# Substitutions in a minibinder against an Imm-5-like protein

The target was an Imm-5-like domain-containing protein from Erysipelotrichales: MVKPRKMLGDAASPQCQKLMRLIETQSKPTLALWALQLAEKRYLPIYTAAYPKDKRALQAIRICRECARNSGSVKEIKPLLKELIQLARDELAEPAVVCAVRAIATACNVLQTPTNALGFLFYGAAAVAYTAVGVTQSRAVYEHLAEEEFEHALAALQEAAIADEQHPVKVNWNC

The starting design was a 77-residue helical minibinder: MTPLEQIDYYARIAAAAGEEVMASEMRETLEEARELDRQGKISEADLEEVARLFRFAVENLNPVAVIKAQNIVDDNQ

The two are predicted to dock like this:
């Protein structure tokens, strides 16, 4: 049985290109707060529906938000991120839940590593798509659903973005 | 090093850098690439391109390079 992809999305799409350009204008704290808000709103519910008593993903989001707002210690988050990644091991979880946890863990790392401001969306798009239509649809269906999720993310960043940010990130998307 | 050994090396670099999600993706891609290689389904040229993309992924912490590498592996499934 072919294992479903954990990352969906097209880096060449207009939505992704616009996100890259906008991300480049923003600071690490601005991007981290945006990513954490989006993950809490759109990806955390996928995890909590499957594991309603497990608060570790929410705890990670809350700690990272505190760090982004108050220059808190990122050292506290590393053990929790390792726990989240371990939760996302394929043989123990539904594909949508695996993708949601990876999206959340990646969003929690934006403050340290700003390319994750794009990276978490590939996992989030997969989480939303698999929740909506399962894992057996055509490539075109997943491409379309991923474009929709990237459009949601772009709209949210346009609202969160700060004009004339003092310390925009330095990132390199080339490969 | 062989391309598979290079791919493994870069996954270890990502883990050492604390990029645990990226490292997990790279290790999963490596296992798929190893299986395709065992089956004779993936060329040396494609394995070399995956290794090159993983190098960019760790040098720039670039998620686009990871997706491109996965597309190569998927195209050979």
């Amino acid at each position: 049985m072919v294992k479903p992809r954990k990352m969906l999305g097209d880096a060449a799409s207009p939505q992704c290109q616009k996100l890259m350009r906008l991300i480049e204008t923003q600071s690490k704290p601005t991007l981290a707060l945006w990513a954490l808000q989006l993950a809490e709103k759109r990806y955390l519910p996928i995890y909590t529906a499957a594991y309603p008593k497990d608060k570790r993903a929410l705890q990670a989001i809350r700690i990272c938000r505190e760090c982004a707002r108050n220059s808190g210690s990122v050292k506290e988050i590393k053990p929790l991120l390792k726990e989240l990644i371990q939760l996302a091991r394929d043989e123990l979880a539904e594909p949508a839940v695996v993708c949601a946890v990876r999206a959340i863990a990646t969003a929690c790392n934006v403050l340290q590593t700003p390319t994750n401001a794009l990276g978490f969306l590939f996992y989030g798009a997969a989480a939303v798509a698999y929740t909506a239509v399962g894992v057996t649809q055509s490539r075109a269906v997943y491409e379309h659903l991923a474009e929709e999720e990237f459009e949601h993310a772009l709209a949210a960043l346009q609202e969160a973005a700060i004009a004339d940010e003092q310390h925009p990130v330095k990132v390199n998307w080339n490969c | 090093m062989t391309p598979l050994e290079q791919i493994d090396y870069y996954a270890r670099i990502a883990a050492a850098a604390g990029e645990e999600v990226m490292a997990s993706e790279m290790r999963e891609t490596l296992e798929e690439a190893r299986e395709l290689d065992r089956q004779g389904k993936i060329s040396e040229a494609d394995l070399e391109e995956v290794a090159r993309l993983f190098r960019f992924a760790v040098e720039n912490l670039n998620p686009v390079a990871v997706i491109k590498a996965q597309n190569i592996v998927d195209d050979n499934q």

The site combined target helices, carrying I85, R102, F122 and Y123, with loops at both ends of the target chain: a basic stretch including K3, R5 and K6, and a tail from N172 to C175. Binder helix 2 lay near target I85 and R102, helix 3 met the tail, and helix 4 reached both ends.

The structures and outcomes here reflect a computational view of the interface, and none was measured in a lab. Each round started from the parent sequence, the best design up to that point. Residues belong to the binder unless marked as the target's.

## Round 1: E19K

With the starting design as the baseline, E19K lowered predicted affinity. E19, in the loop before helix 2, had hydrogen-bonded to target N109 and T113, whereas lysine found no lasting partner. Reversing the charge near a fairly basic site may have contributed.

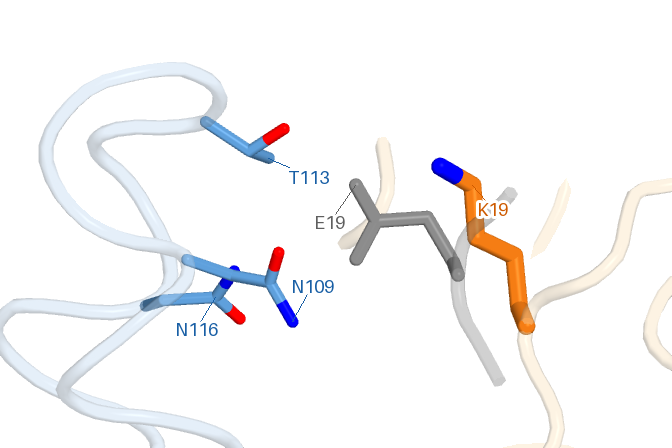
E19K near target N109, T113 and N116, with the old side chain gray, the new one orange and target residues blue. Here and below, any dashes link polar atoms that lie close in one sampled model; a bond that most other predictions lack is treated as absent in the text.

## Round 2: G18N/E19I

For G18N/E19I, predicted binding was much lower. N18 only grazed target K82, I19 lost the loop's hydrogen bonds, and E20 left target I85. Replacing a flexible glycine could have strained the loop, but neither substitution was tested alone.

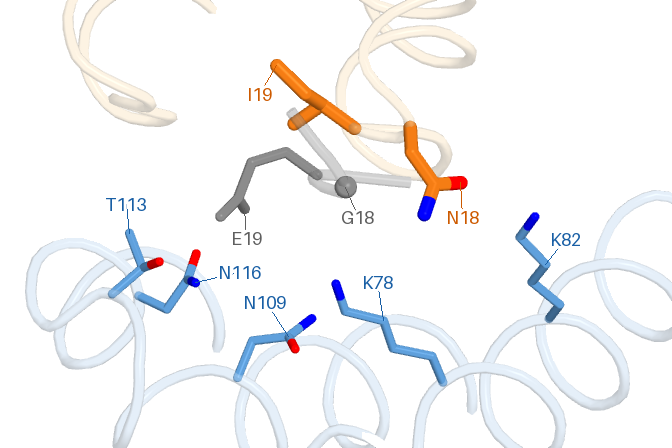
G18N/E19I with target K78, K82, N109 and T113.

## Round 3: N62H

When introduced into this binder, N62H severely impaired modelled binding. N62, in the loop before helix 4, had hydrogen-bonded to the backbone of target W173 and N174. Histidine bonded to target T115 instead, and the binder sat differently, suggesting that the ring could not fit where the small amide had.

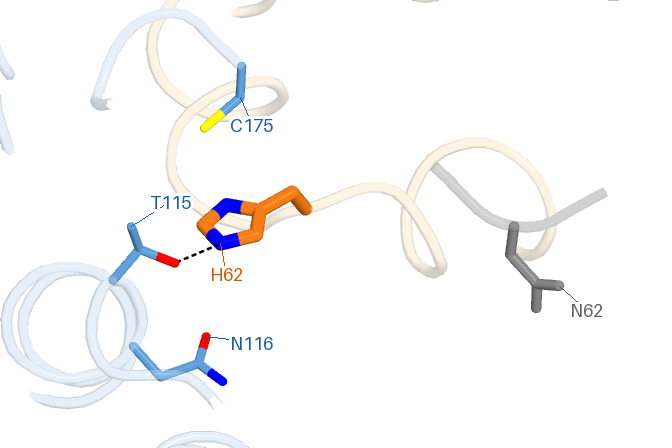
N62H with target T115, N116 and C175, the old binder overlaid on the new pose.

## Round 4: A17E/V21I

Relative to the parent sequence, A17E/V21I left predicted affinity about level. Position 17 in helix 1 made no stable contact either way, and I21 in helix 2 kept valine's partners, target I85, R102 and Y123. S24 gained a hydrogen bond to target R102, while E19 lost its own bonds.

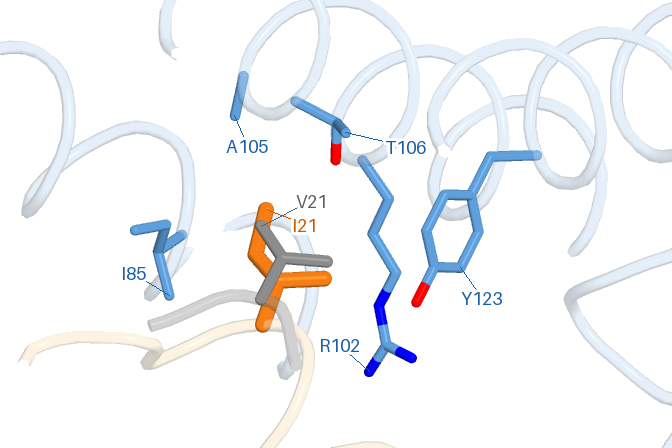
V21I among target I85, R102 and Y123.

## Round 5: A65M

Computed binding was lower for A65M. The alanine in helix 4 had nestled against target C175, while methionine lay against target N174. Helix 2 contacts shifted too, with V21 losing target R102 and Y123, so the extra bulk may have nudged the binder out of its fit.

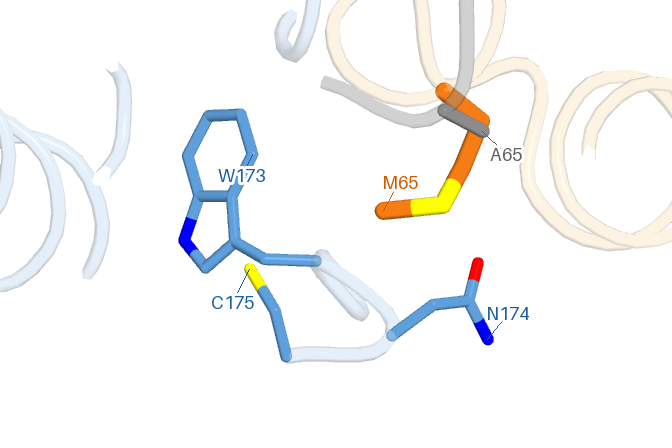
A65M beside target W173, N174 and C175.

## Round 6: E28T

Introducing E28T impaired predicted binding. E28 in helix 2 had formed salt bridges with target K6 and R102. Threonine only brushed them, probably because it lacked both the reach and the charge.

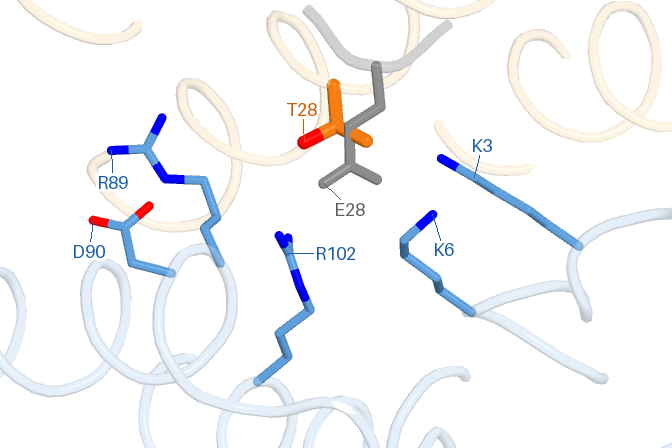
E28T with target K6, R89 and R102.

## Round 7: E19L/V64W

Against the parent sequence, E19L/V64W kept expected affinity near baseline. V64 in helix 4 had touched only target A11. In an altered pose, tryptophan also reached a largely hydrophobic patch including target M20, L118, F122 and W173, while L19 lost the loop's hydrogen bonds. The substitutions may have offset each other, but the extra packing brought no net gain.

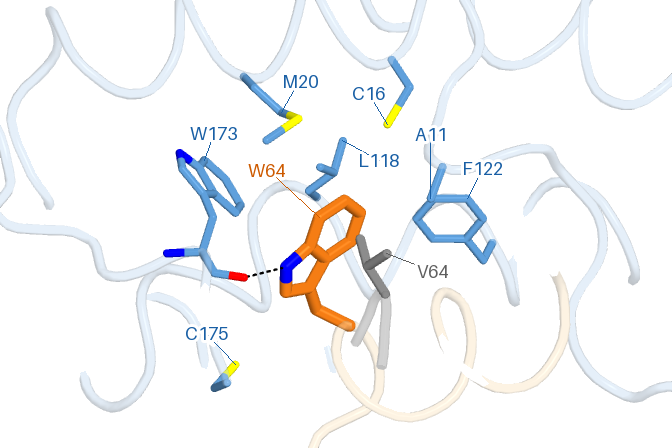
V64W among target A11, M20, L118, F122 and W173.

## Round 8: N71F

For N71F, modelled binding was far lower. N71 in helix 4 had sat at the edge of the interface, just within reach of target R139. The variant could not be placed reliably on the target, so no contacts explain the drop.

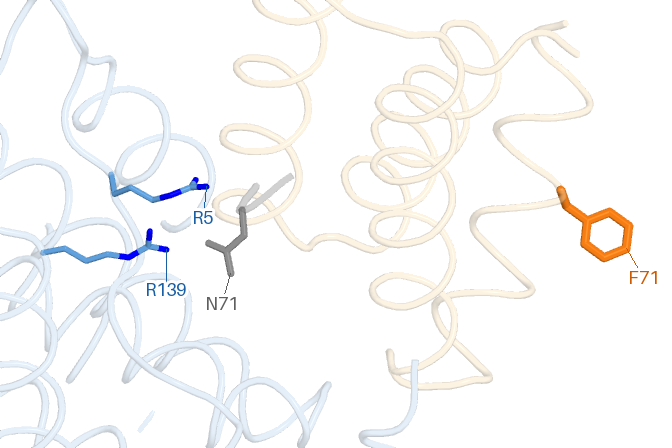
N71F with target R5 and R139, the variant overlaid on the earlier design's pose.

## Round 9: F56H

In this binder, F56H improved predicted binding. F56 in helix 3 had rested on target C175. Histidine kept that contact and added packing and a backbone hydrogen bond at target N174, to which N62 no longer bonded. K68 also gained a bond to the backbone of target C175. A side chain smaller than phenylalanine may suit this tail. F56H was carried forward into the parent sequence.

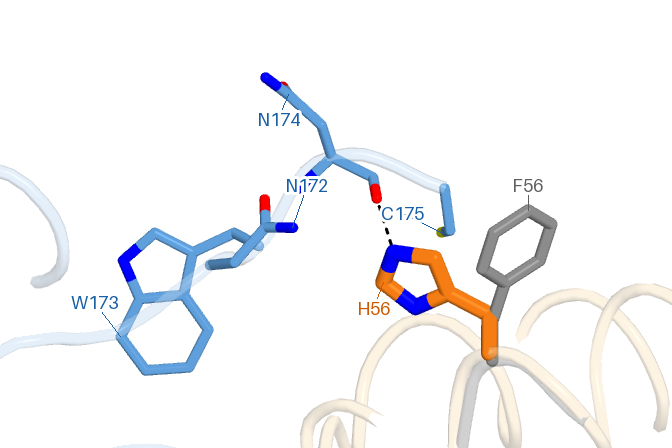
F56H beside target N172, W173, N174 and C175.

## Round 10: E28I

With the F56H design as the baseline, E28I sharply lowered predicted affinity. Isoleucine touched target K6 but could form no salt bridges, and V21 and E25 lost some packing. A branched hydrocarbon was probably a poor partner for this basic patch.

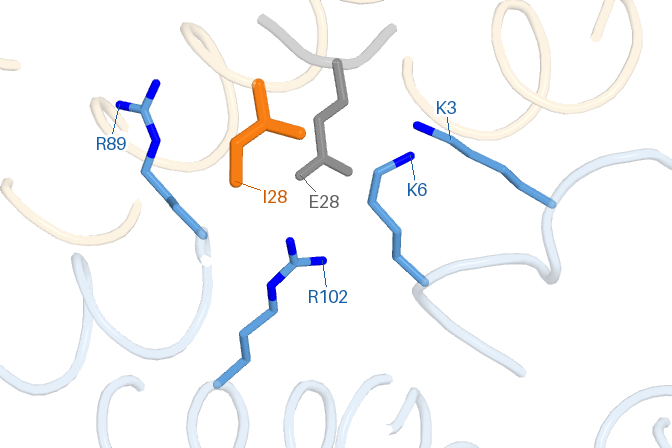
E28I with target K3, K6, R89 and R102.

## Round 11: N60Q

Computed binding was much lower for N60Q. N60, at the end of helix 3, had contacted and hydrogen-bonded to target N172. The variant adopted another pose, leaving Q60 loosely near target I85, R89 and R102. The original arrangement may not have accommodated an extra methylene.

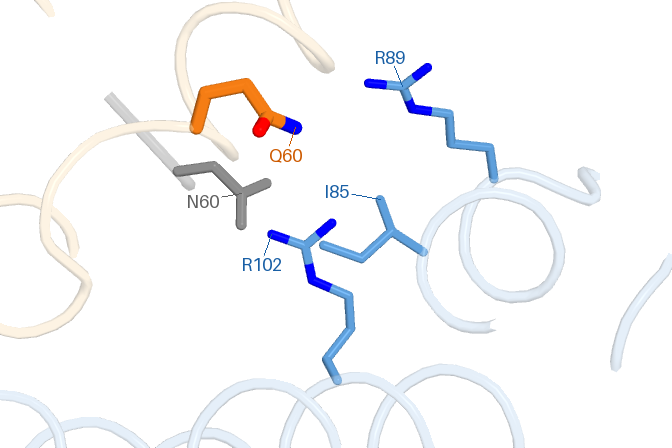
N60Q with target I85, R89 and R102, the old binder overlaid on the new pose.

## Round 12: E20I

Introducing E20I had essentially no effect on predicted binding. Isoleucine kept this helix 2 position against target I85 and added target K82. Either side chain's carbons apparently supplied adequate packing.

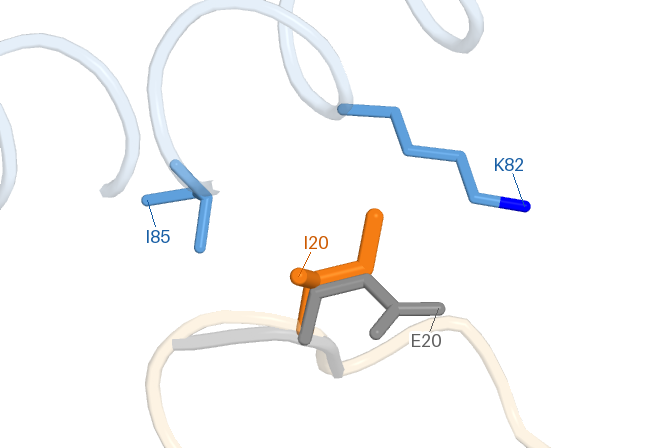
E20I beside target K82 and I85.

## Round 13: E19D/V21I

Compared with the parent sequence, E19D/V21I held modelled affinity about level. The shorter D19 lost the bonds to target N109 and T113, while I21 kept valine's partners. S24 and E25 gained hydrogen bonds to target R102 and Y123, respectively, and E28 lost its bridge to target R102. These changes may have balanced out.

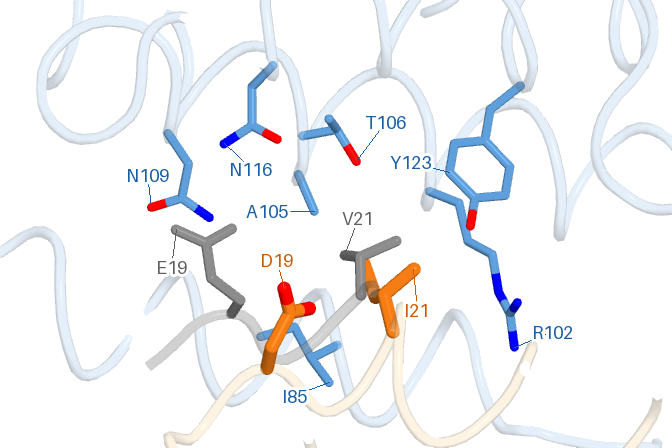
E19D/V21I with target I85, R102, N109 and Y123.

## Round 14: E28Q

For E28Q, predicted binding was lower. A hydrogen bond to target K6 replaced the salt bridges to target K6 and R102. Glutamine has glutamate's length, so the missing charge was the likely cost in this background.

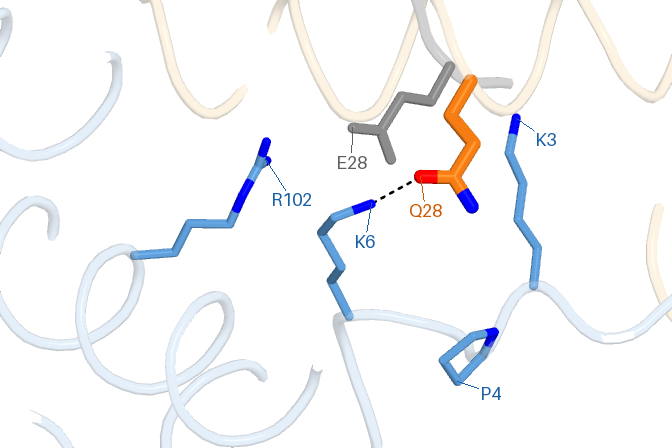
E28Q with target K3, K6 and R102.

## Round 15: V21M/V73Q

Together, V21M/V73Q severely impaired computed binding. The pose changed, M21 lost valine's seat on target I85, R102 and Y123, and position 73 in helix 4 lost its faint contact with target R5. Methionine may have fitted that seat poorly, though either substitution could have been responsible.

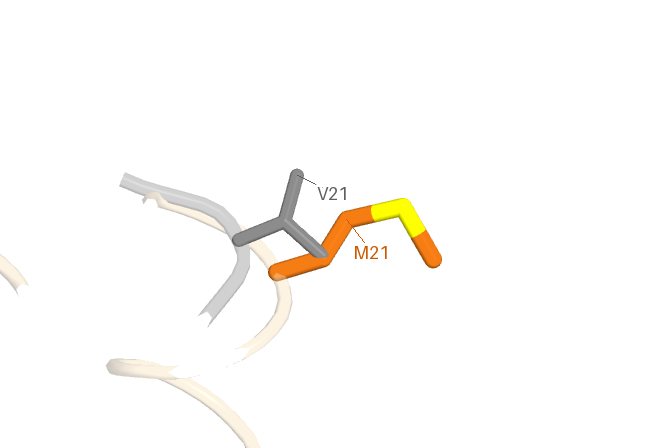
V21M with the old binder overlaid on the new pose and no target residue close enough to draw.

## Round 16: V21I/E28Q

Relative to the parent sequence, V21I/E28Q raised predicted affinity. I21 stayed against target I85, R102 and Y123, while Q28 hydrogen-bonded to target K6 and leaned on target K3. S24 bonded to target R102, and V66 and I67 gained packing with target M7 and G9, respectively. E19 lost its hydrogen bonds, suggesting they were dispensable.

E28Q alone had hurt, so adding V21I made the difference, although its earlier pairings had been neutral. The slightly larger side chain may have settled the binder in a way that suited glutamine. Both substitutions were carried forward.

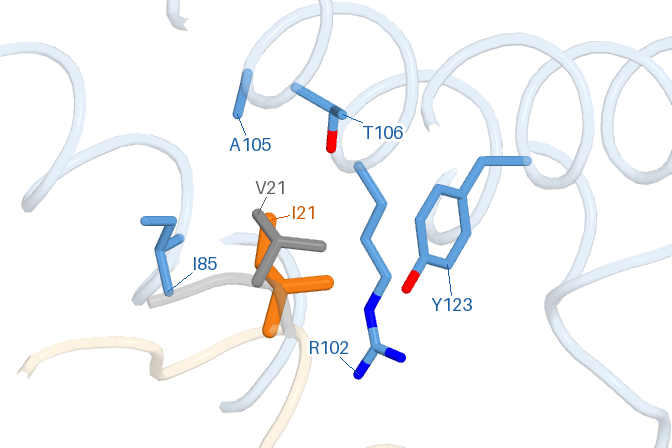
V21I among target I85, R102, A105, T106 and Y123.

## Round 17: H56L

For H56L, predicted binding was about steady. Leucine stayed against target C175 but gave up the backbone hydrogen bond to target N174, which N62 regained. Histidine's bond therefore seemed replaceable. The parent sequence kept H56.

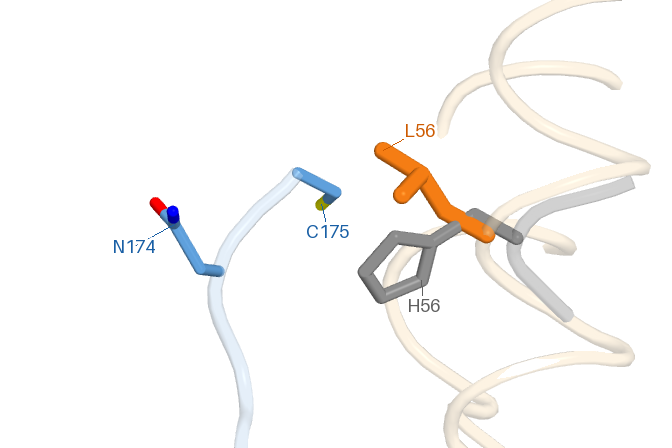
H56L beside target N174 and C175.

## The resulting design

The best design was V21I/E28Q/F56H, with a confidently modelled interface and better predicted binding than the start: MTPLEQIDYYARIAAAAGEEIMASEMRQTLEEARELDRQGKISEADLEEVARLFRHAVENLNPVAVIKAQNIVDDNQ

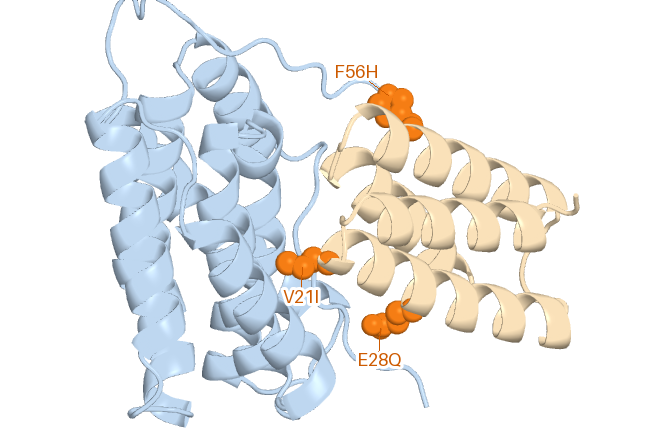
The final complex, with the target pale blue, the binder pale orange and side chains changed from the start as orange spheres.

## What this target wants from a binder

On helix 2, the predictions favored a branched hydrophobic residue at position 21 against target I85, R102 and Y123, with S24 and E25 as polar partners for target R102. Position 28 did best with a long polar side chain reaching target K6: glutamate alongside V21, or glutamine alongside I21.

At the target's tail, they favored compact residues: N60, N62, A65 and histidine over phenylalanine at 56, with leucine about as good as histidine. Helix 4 also supplied hydrophobic packing through P63 and I67 on target F122, and salt bridges from D74 and D75 to target R5 and R139, though those positions were never varied.

The predictions argued against threonine or isoleucine at 28, larger residues at 60, 62 and 65, lysine at 19, phenylalanine at 71, and the pairs G18N/E19I and V21M/V73Q. They did not reliably reward added contacts, and a substitution they disfavored alone could still be favored in combination.